The target is a cyclase from Bacillota.

Target sequence: MYRRLSYTLNVRDHAFPGAPTMRIEPFESMQKGDRLNTYNVTLFNHFGTHMDGPNHFNGQGRQLYELELSTFIFEKPLLVDIPKGRGELVEPEELMRFDEAIRAADLLLVRSGSSAMRASDNRAYSEEGPAISARAAELIVERYQNLKAVGMDWISLSSPLHLEDGIRAHQIMLGKTGAEPVLIIEDIDLSGLDPDTLETVFALPLFIEGIDSAPVTILAKIRD

Starting minibinder sequence: SNEDEAQILKFYIRAALYMLGRFAEGPDGSEEAQQLVARFESLFEAKDYEELLKVIKENENTDFMKRHKKVADTLKSFVRDLVEVLR

Predicted starting complex, target first:
Amino acid sequence: MYRRLSYTLNVRDHAFPGAPTMRIEPFESMQKGDRLNTYNVTLFNHFGTHMDGPNHFNGQGRQLYELELSTFIFEKPLLVDIPKGRGELVEPEELMRFDEAIRAADLLLVRSGSSAMRASDNRAYSEEGPAISARAAELIVERYQNLKAVGMDWISLSSPLHLEDGIRAHQIMLGKTGAEPVLIIEDIDLSGLDPDTLETVFALPLFIEGIDSAPVTILAKIRD
Amino acid sequence: SNEDEAQILKFYIRAALYMLGRFAEGPDGSEEAQQLVARFESLFEAKDYEELLKVIKENENTDFMKRHKKVADTLKSFVRDLVEVLR
Repeated sequence: MYRRLSYTLNVRDHAFPGAPTMRIEPFESMQKGDRLNTYNVTLFNHFGTHMDGPNHFNGQGRQLYELELSTFIFEKPLLVDIPKGRGELVEPEELMRFDEAIRAADLLLVRSGSSAMRASDNRAYSEEGPAISARAAELIVERYQNLKAVGMDWISLSSPLHLEDGIRAHQIMLGKTGAEPVLIIEDIDLSGLDPDTLETVFALPLFIEGIDSAPVTILAKIRD
Repeated sequence: SNEDEAQILKFYIRAALYMLGRFAEGPDGSEEAQQLVARFESLFEAKDYEELLKVIKENENTDFMKRHKKVADTLKSFVRDLVEVLR
């Protein structure tokens, strides 16, 4: 069975504080007498469910289209529950509770429970999100050599309430420290996903030459 | 590079200013707080980063900025770093 973990993009959702969102402009419109419907979509590449590539925080880092396709196929995904409230940081001690499992994983998905707020108060979701701390990012890149990516069910690796820490966390994860980059997948729908049924995850970004990061479609293969 | 650092700083300065603006409109905000944040935003948009830093420092001990000290201090630190990088 397959489940989509990426949200449908829409113009009403909030972005990370201060960032652009999306707009949709009809180009050809049957309502206006044209023979077809086409659109111009303007989209900030960090809006909605998206993947941060190494180039995002490192000018010498590779762009997503340059990475091997196998980078985006996760045969050993792990979903962990780490409940978090407003502006709370995921710290190394919390990851250590799952240490053996994370060491075996090629994708770590962290579920804070924020998905409910995304639906009920989208603005608060965008402004009050938790984060993965810079300390936890250090643990991730130093200890978990099999991880290709980390994903979360909140808006960004950085919390708007801990911006300095968030800059450092991005830099560590995306290779500024010289460690192999661990990609970041933000704004994922992890609601109701059973950790024990998760077999394979495909997180396929738009491959656009010239940009650091992109919107991503995420497909989970679920064991029946 | 200095260009890379400046771009990162500007992105997060926008985030900090956005958050202060939201606080200024919230239950503990005021018209004075809203005017202060609007002034910060105007100086940032005008790229007058030295004046922005000066105005932040002049107002850092107001009740509003002290109540939101973590974000306010972060804003000050980022603007200071941006001024230095662009020098």

All structures and binding outcomes here are predictions from modeled complexes, and none was measured.

## Step 1: Phe78Met

Phe78, on the binder's fifth helix, rested against target residues Leu163, Glu164 and Ile167. Changing it to methionine seemed to leave predicted affinity intact. Met78 touched only Glu164, while binder Ala15 picked up a contact with target Pro17, so losses and gains may have balanced. The starting sequence remained the working design.

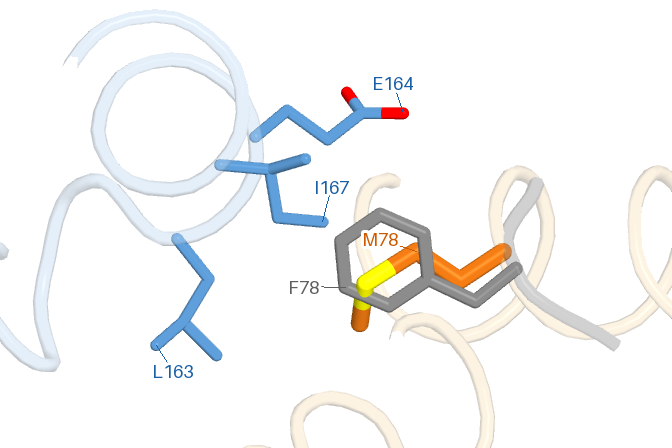
Phe78Met, with the old side chain in gray, the new one in orange, and target Leu163, Glu164 and Ile167 in blue. Only one of the repeated predictions is pictured each time, with dashes for its possible hydrogen bonds; a bond that most other predictions lack is treated as absent in the text.

## Step 2: Asp4Glu+Thr74Ala

Asp4, on the binder's first helix, only grazed target Gly59, and Thr74, on the fifth, leaned on target Glu164. Following Asp4Glu+Thr74Ala, the binder was predicted to hold the target more tightly. Glu4 formed a hydrogen bond to the Gly59 backbone, plausibly thanks to its longer reach, and Ala74 kept the Glu164 contact with less bulk. This step could not separate their contributions, and both joined the working design.

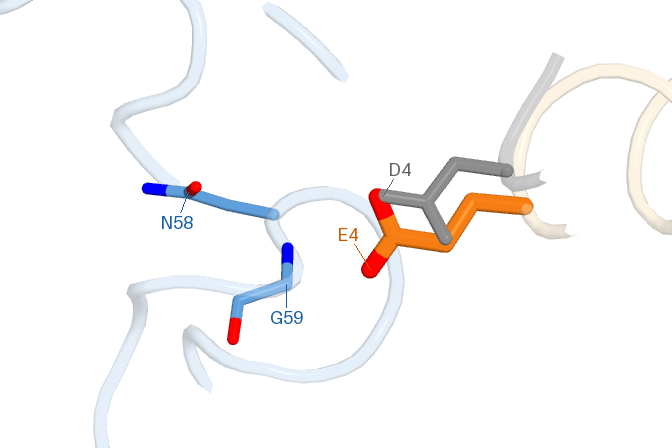
Asp4Glu beside target Asn58 and Gly59.

## Step 3: Met19Arg

Met19, on the first helix, nestled against target Pro17, Glu127 and Pro160. Met19Arg appeared to impair predicted binding severely and was dropped. The arginine touched Pro160 and Leu161 and hydrogen-bonded to the Pro160 backbone, but let go of Pro17 and Glu127. A charged group was probably a poor substitute for a hydrophobic side chain between proline rings.

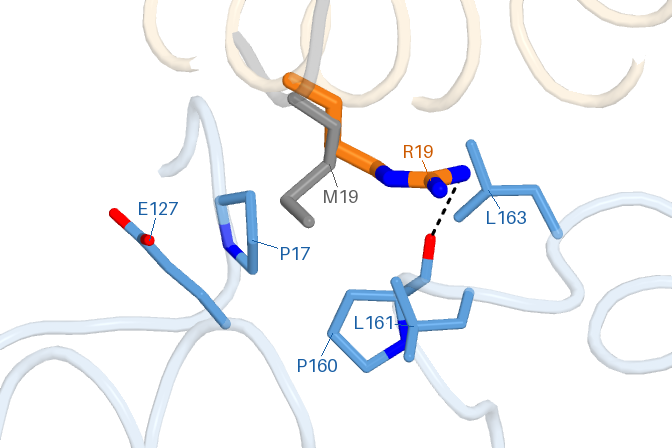
Met19Arg among target Pro17, Glu127, Pro160, Leu161 and Leu163.

## Step 4: Arg22Tyr

A turn further along, binder Arg22 lay against target Glu127 and Arg123, forming a salt bridge with the former despite the latter's like charge. Arg22Tyr came out as a large predicted regression from the working design and was set aside. Tyrosine touched both residues and added a hydrogen bond to target Glu128, but the lost salt bridge apparently outweighed that bond and any relief from repulsion.

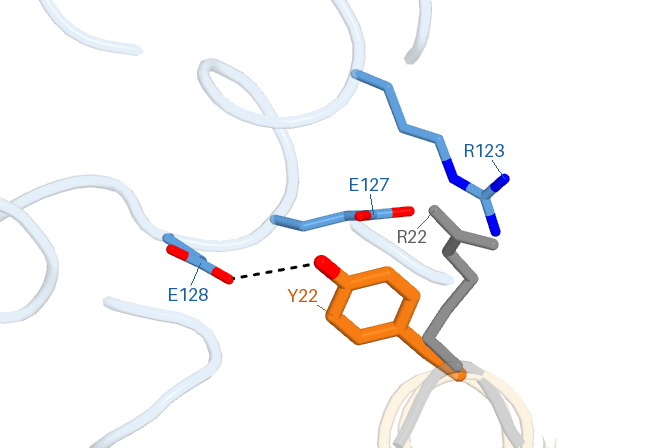
Arg22Tyr with target Arg123, Glu127 and Glu128.

## Step 5: Lys70His

Lys70, on the fifth helix, contacted target His162. From the model, one would have expected the Lys70His variant to bind about as tightly as the working design. The histidine touched target Leu161 instead, which looked like an even trade between neighboring contacts. Lysine stayed.

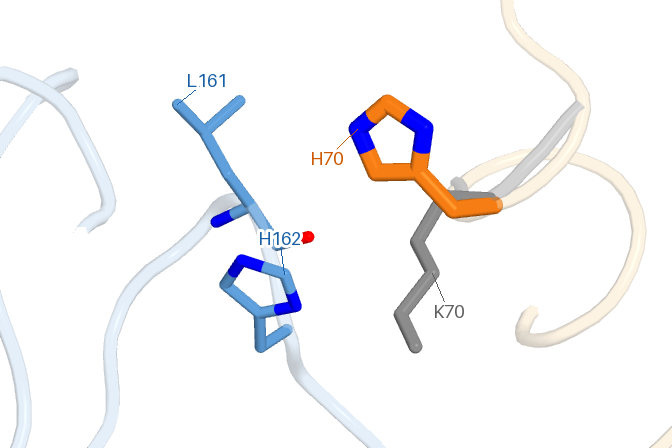
Lys70His near target Leu161 and His162.

## Step 6: Ser77Asn

Ser77, also on the fifth helix, made a hydrogen bond to target Glu164. In the prediction, the Ser77Asn variant engaged the target more strongly than the working design did. Asparagine preserved the bond and also settled against Glu164, suggesting that its larger amide offered the same polar pairing with a closer fit. The mutation was carried forward.

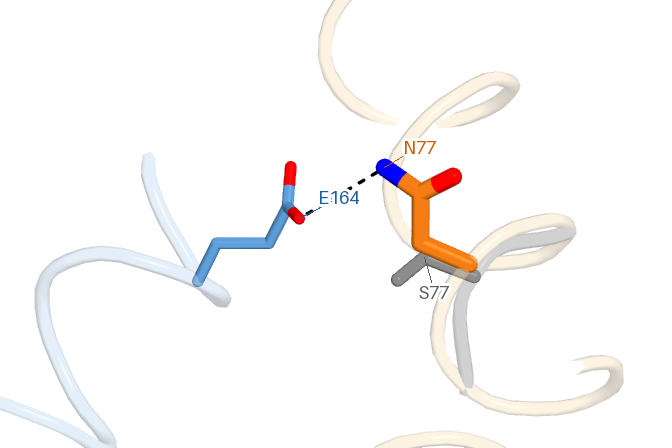
Ser77Asn next to target Glu164.

## Step 7: Phe23Tyr+Phe78Tyr

This step added a hydroxyl to two binder rings: first-helix Phe23, which skimmed target Arg86 and Leu161, and Phe78, which sat on target Leu163, Glu164 and Ile167. Together the mutations seemed to diminish predicted affinity sharply, and neither was kept.

Tyr23 stayed at the fringe. Tyr78 retained its packing and hydrogen-bonded to the backbone of Leu163 and Glu164, while binder Ala74 lost touch with Glu164. Accommodating that hydroxyl may have displaced the helix, though neither mutation could be blamed alone.

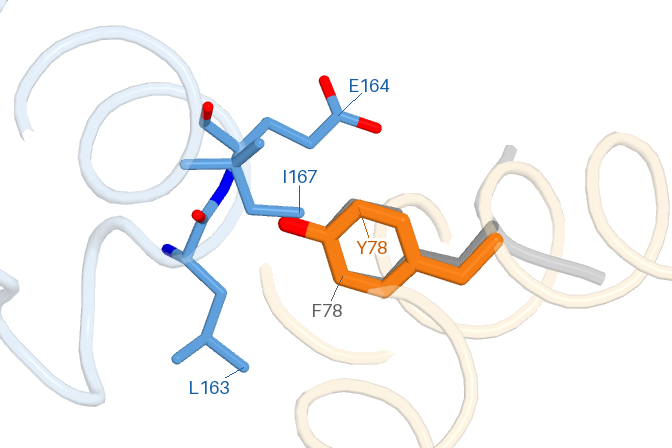
Phe78Tyr against target Leu163, Glu164 and Ile167.

## Step 8: Phe78Met

The mutation from step 1 returned, now alongside Glu4, Ala74 and Asn77. Phe78 still touched target Leu163, Glu164 and Ile167. Following Phe78Met, this binder was predicted to bind more tightly, and it became the working design.

Met78 contacted only Leu163, but the first helix's contacts changed too. Binder Tyr12 gained packing with target Ser158 and a hydrogen bond to target His170, and binder Ala15 reached target Pro17. Binder Tyr18 gave up hydrogen bonds to target Arg123 and Glu127. The flexible methionine may have let the binder reseat itself, a benefit that apparently depended on the mutations adopted since step 1.

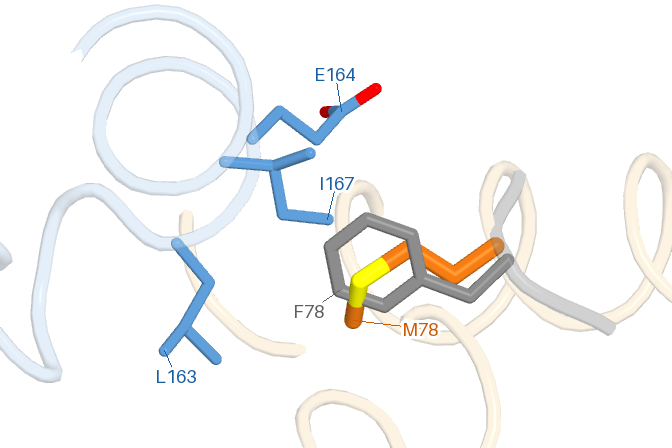
Phe78Met with target Leu163, Glu164 and Ile167.

## Step 9: Lys70Gly

Lys70Gly removed the side chain that lay on target His162. It appeared to have essentially no effect on predicted binding and was not adopted. Glycine made no lasting contact, while binder Val71 now met target Leu161. Either the lysine contributed little or its neighbor made up the difference.

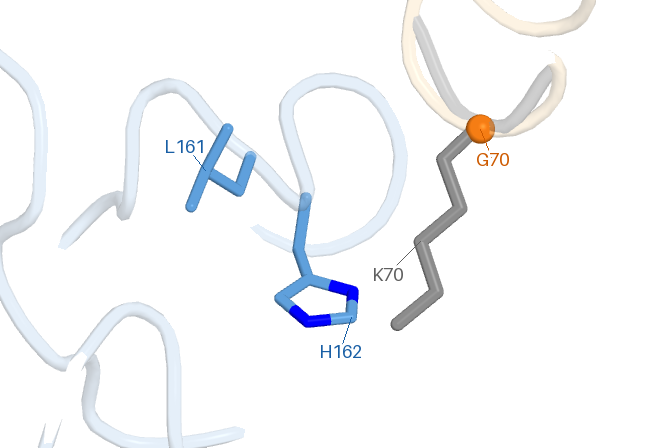
Lys70Gly beside target Leu161 and His162.

## Step 10: Phe11Ala

The ring of Phe11, on the first helix, met target Phe16, Ala19 and Phe44. Phe11Ala registered as no real change from the working design in predicted binding. Alanine had no stable contact with the target, and the contacts did not explain why leaving this hydrophobic patch cost so little. Phe11 was retained.

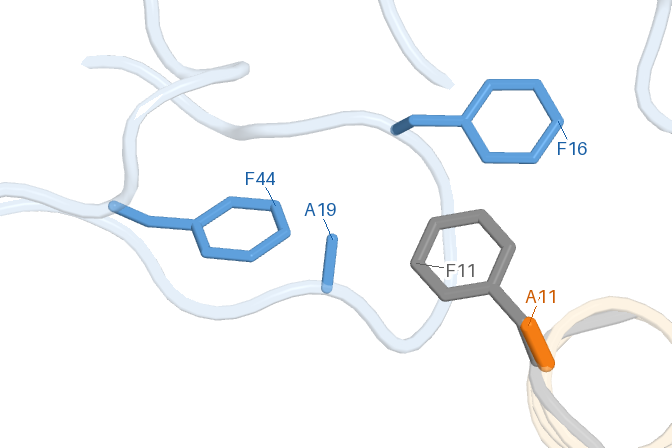
Phe11Ala facing target Phe16, Ala19 and Phe44.

## Step 11: Ala74Tyr

Binder Ala74 rested on target Glu164. One would have expected the modeled Ala74Tyr variant to bind far more weakly than the working design. Tyrosine spread across target Leu161, His162, Leu163 and Glu164 and hydrogen-bonded to the Leu161 backbone, while binder Tyr18 regained its bond to target Arg123. However, binder Lys70 and Asn77 lost their packing on His162 and Glu164, respectively. The ring probably crowded a spot with little room, and Ala74 stayed.

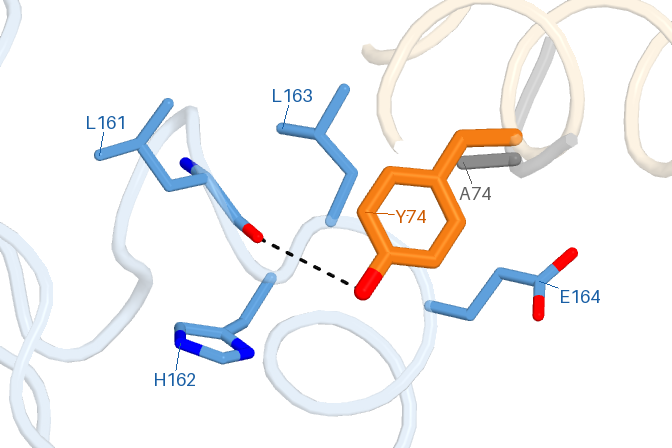
Ala74Tyr along target Leu161, His162, Leu163 and Glu164.

## Step 12: Met19Val

Binder Met19 spanned target Pro17, Glu127 and Pro160. As modeled, the Met19Val variant engaged the target less strongly than the working design did, so methionine was kept. Valine reached only Pro17. Taken with the arginine result, this suggested that the position needed length as well as hydrophobic character.

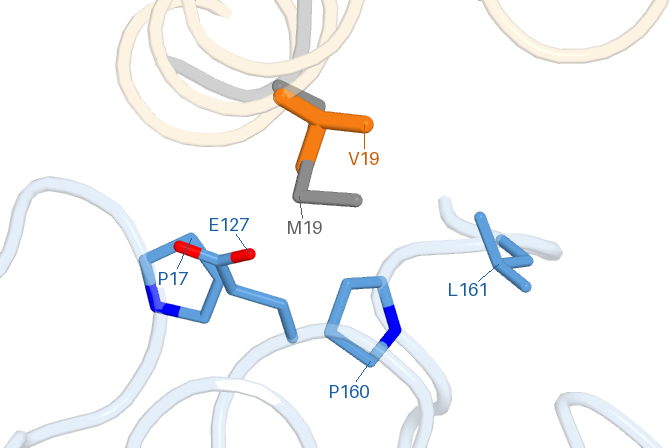
Met19Val among target Pro17, Glu127, Pro160 and Leu161.

## Step 13: Ala74Thr

Ala74Thr restored the starting residue where alanine touched target Glu164. It seemed to diminish predicted affinity and was discarded.

Threonine contacted target Leu163 and Glu164, and binder Tyr18 and Lys70 gained hydrogen bonds to target Arg123 and His162, respectively. But binder Tyr12 lost its Ser158 packing and His170 bond, and Asn77 no longer nestled against Glu164. Even modest bulk here may have shifted the binder, which hinted that Thr74Ala had contributed in step 2.

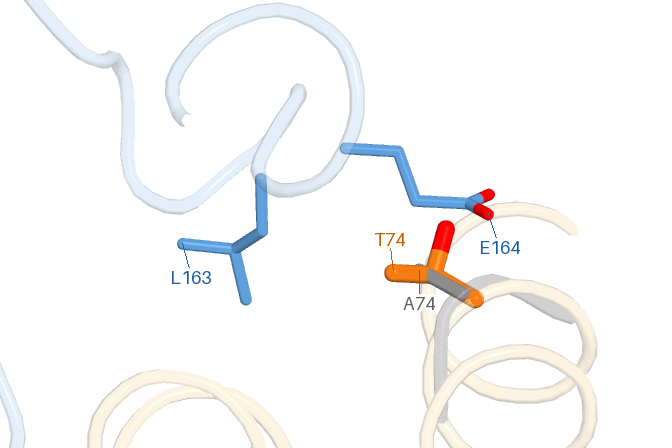
Ala74Thr beside target Leu163 and Glu164.

## Step 14: Tyr12Gly

Tyr12, on the first helix, was tucked among target Phe57, Ser158, Leu163, Gly166 and Ile167, with hydrogen bonds to Ser158 and His170. Tyr12Gly appeared to impair predicted binding and was not kept. Glycine merely brushed Leu163 and Ile167, and binder Ala15 slipped off target Pro17. The mutation probably left a pocket unfilled, and glycine may also have loosened the helix.

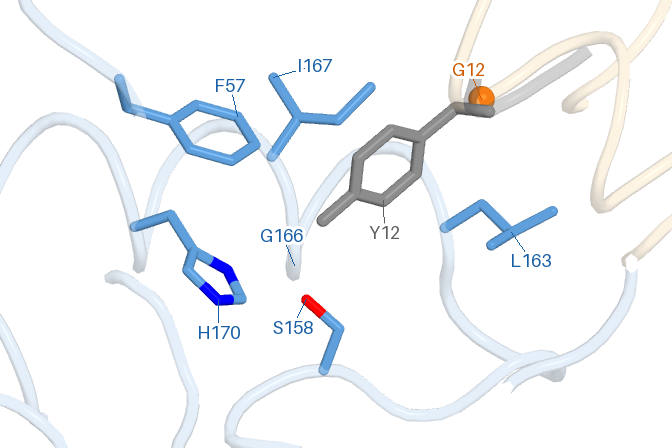
Tyr12Gly with target Phe57, Ser158, Leu163, Gly166, Ile167 and His170.

## Step 15: Ile8Tyr+Met19Asp

On the first helix, Ile8 lay against target Phe57 and Ile167, and Met19 against target Pro17, Glu127 and Pro160. Ile8Tyr+Met19Asp amounted to a large predicted regression from the working design, and both mutations were dropped.

Tyr8 kept its partners and added a hydrogen bond to target Gln171, and binder Glu4 gained packing on target Gly59. Asp19 made only glancing contact with Pro17, Pro160 and Leu163. Given steps 3 and 12, the short, charged aspartate was the likelier cause, although neither mutation was tested alone.

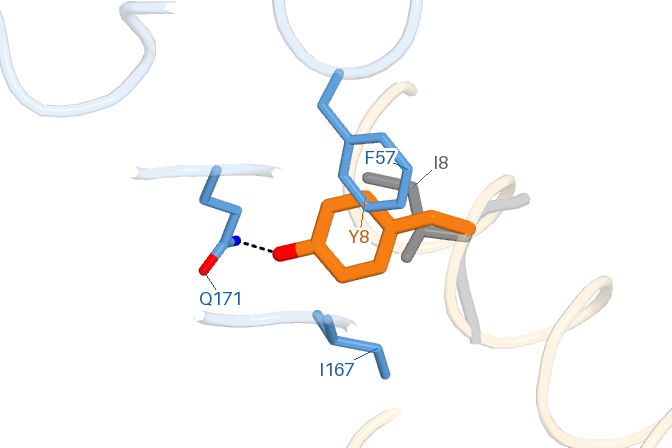
Ile8Tyr near target Phe57, Ile167 and Gln171.

## Step 16: Ala16Phe+Asn77Asp

Ala16, on the binder's first helix, scarcely reached target Leu163, while Asn77 leaned on target Glu164 and hydrogen-bonded to it. From the prediction, one would have expected Ala16Phe+Asn77Asp to bind far more weakly than the working design. The variant could not be placed reliably on the target, so there were no contacts to interpret. Aspartate might have repelled Glu164, or phenylalanine might have been too bulky. Neither was carried forward.

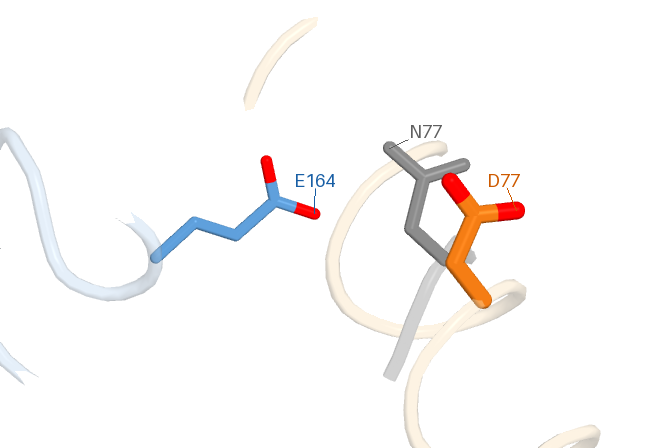
Asn77Asp with target Glu164.

## Step 17: Asp73Tyr

Asp73, on the fifth helix, just grazed target Glu164. In the model, the Asp73Tyr variant engaged the target about as strongly as the working design did. Tyrosine found no consistent partner, and binder Lys70 lost its contact with target His162, again suggesting that this edge of the interface mattered little. Asp73 remained.

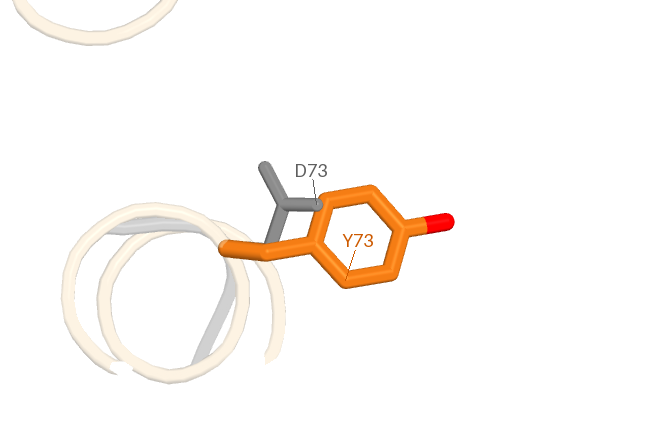
Asp73Tyr, with no target residue close enough to be drawn.

## Step 18: Ile8Val

Ile8Val trimmed a methyl group from the side chain touching target Phe57 and Ile167. It seemed to leave predicted affinity intact. Valine kept both partners, so a slightly smaller hydrophobic residue was apparently sufficient. The working design kept Ile8.

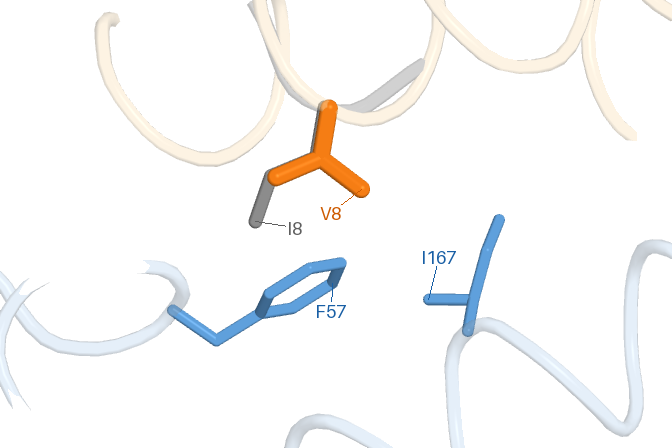
Ile8Val against target Phe57 and Ile167.

## What this target wants

The best design overall was the one from step 8, carrying Asp4Glu+Thr74Ala+Ser77Asn+Phe78Met. It was predicted to bind far better than the starting design, and its interface was modeled with confidence.

Final sequence: SNEEEAQILKFYIRAALYMLGRFAEGPDGSEEAQQLVARFESLFEAKDYEELLKVIKENENTDFMKRHKKVADALKNMVRDLVEVLR

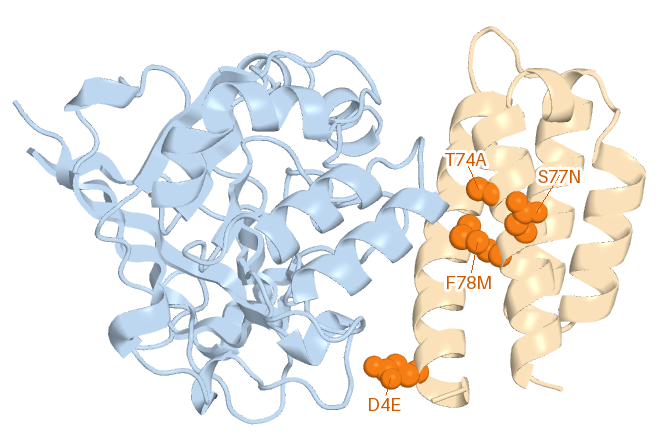
The whole final complex, with the target in pale blue, the binder in pale orange, and side chains that differ from the start as orange spheres.

The predictions favored three anchors on the binder's first helix. Position 12 suited a tyrosine, its ring among target Phe57, Leu163 and Ile167 and its hydroxyl able to bond with Ser158 and His170. Position 19 suited a long, uncharged side chain, with methionine bridging target Pro17 and Pro160. Position 22 suited an arginine paired with target Glu127. The final model also had binder Glu4 hydrogen-bonded to the backbone of target Asn58 and Gly59 and salt-bridged to target Lys176, though its contribution was never isolated.

On the fifth helix, the predictions favored a close fit around target Leu163 and Glu164: a small alanine at 74, a neutral hydrogen-bonding asparagine at 77 and, with the other adopted mutations in place, a flexible methionine at 78. Binder positions 11, 70 and 73 tolerated the substitutions tried, and position 8 accepted valine.

The models argued against shortening or charging position 19, removing the ring at 12, giving up the salt bridge at 22, or adding bulk at 74. Tyrosine at 78 and aspartate at 77 were also suspect, but appeared only in double mutants. Several variants gained hydrogen bonds yet lost predicted affinity, so a new contact had to be weighed against whatever it displaced.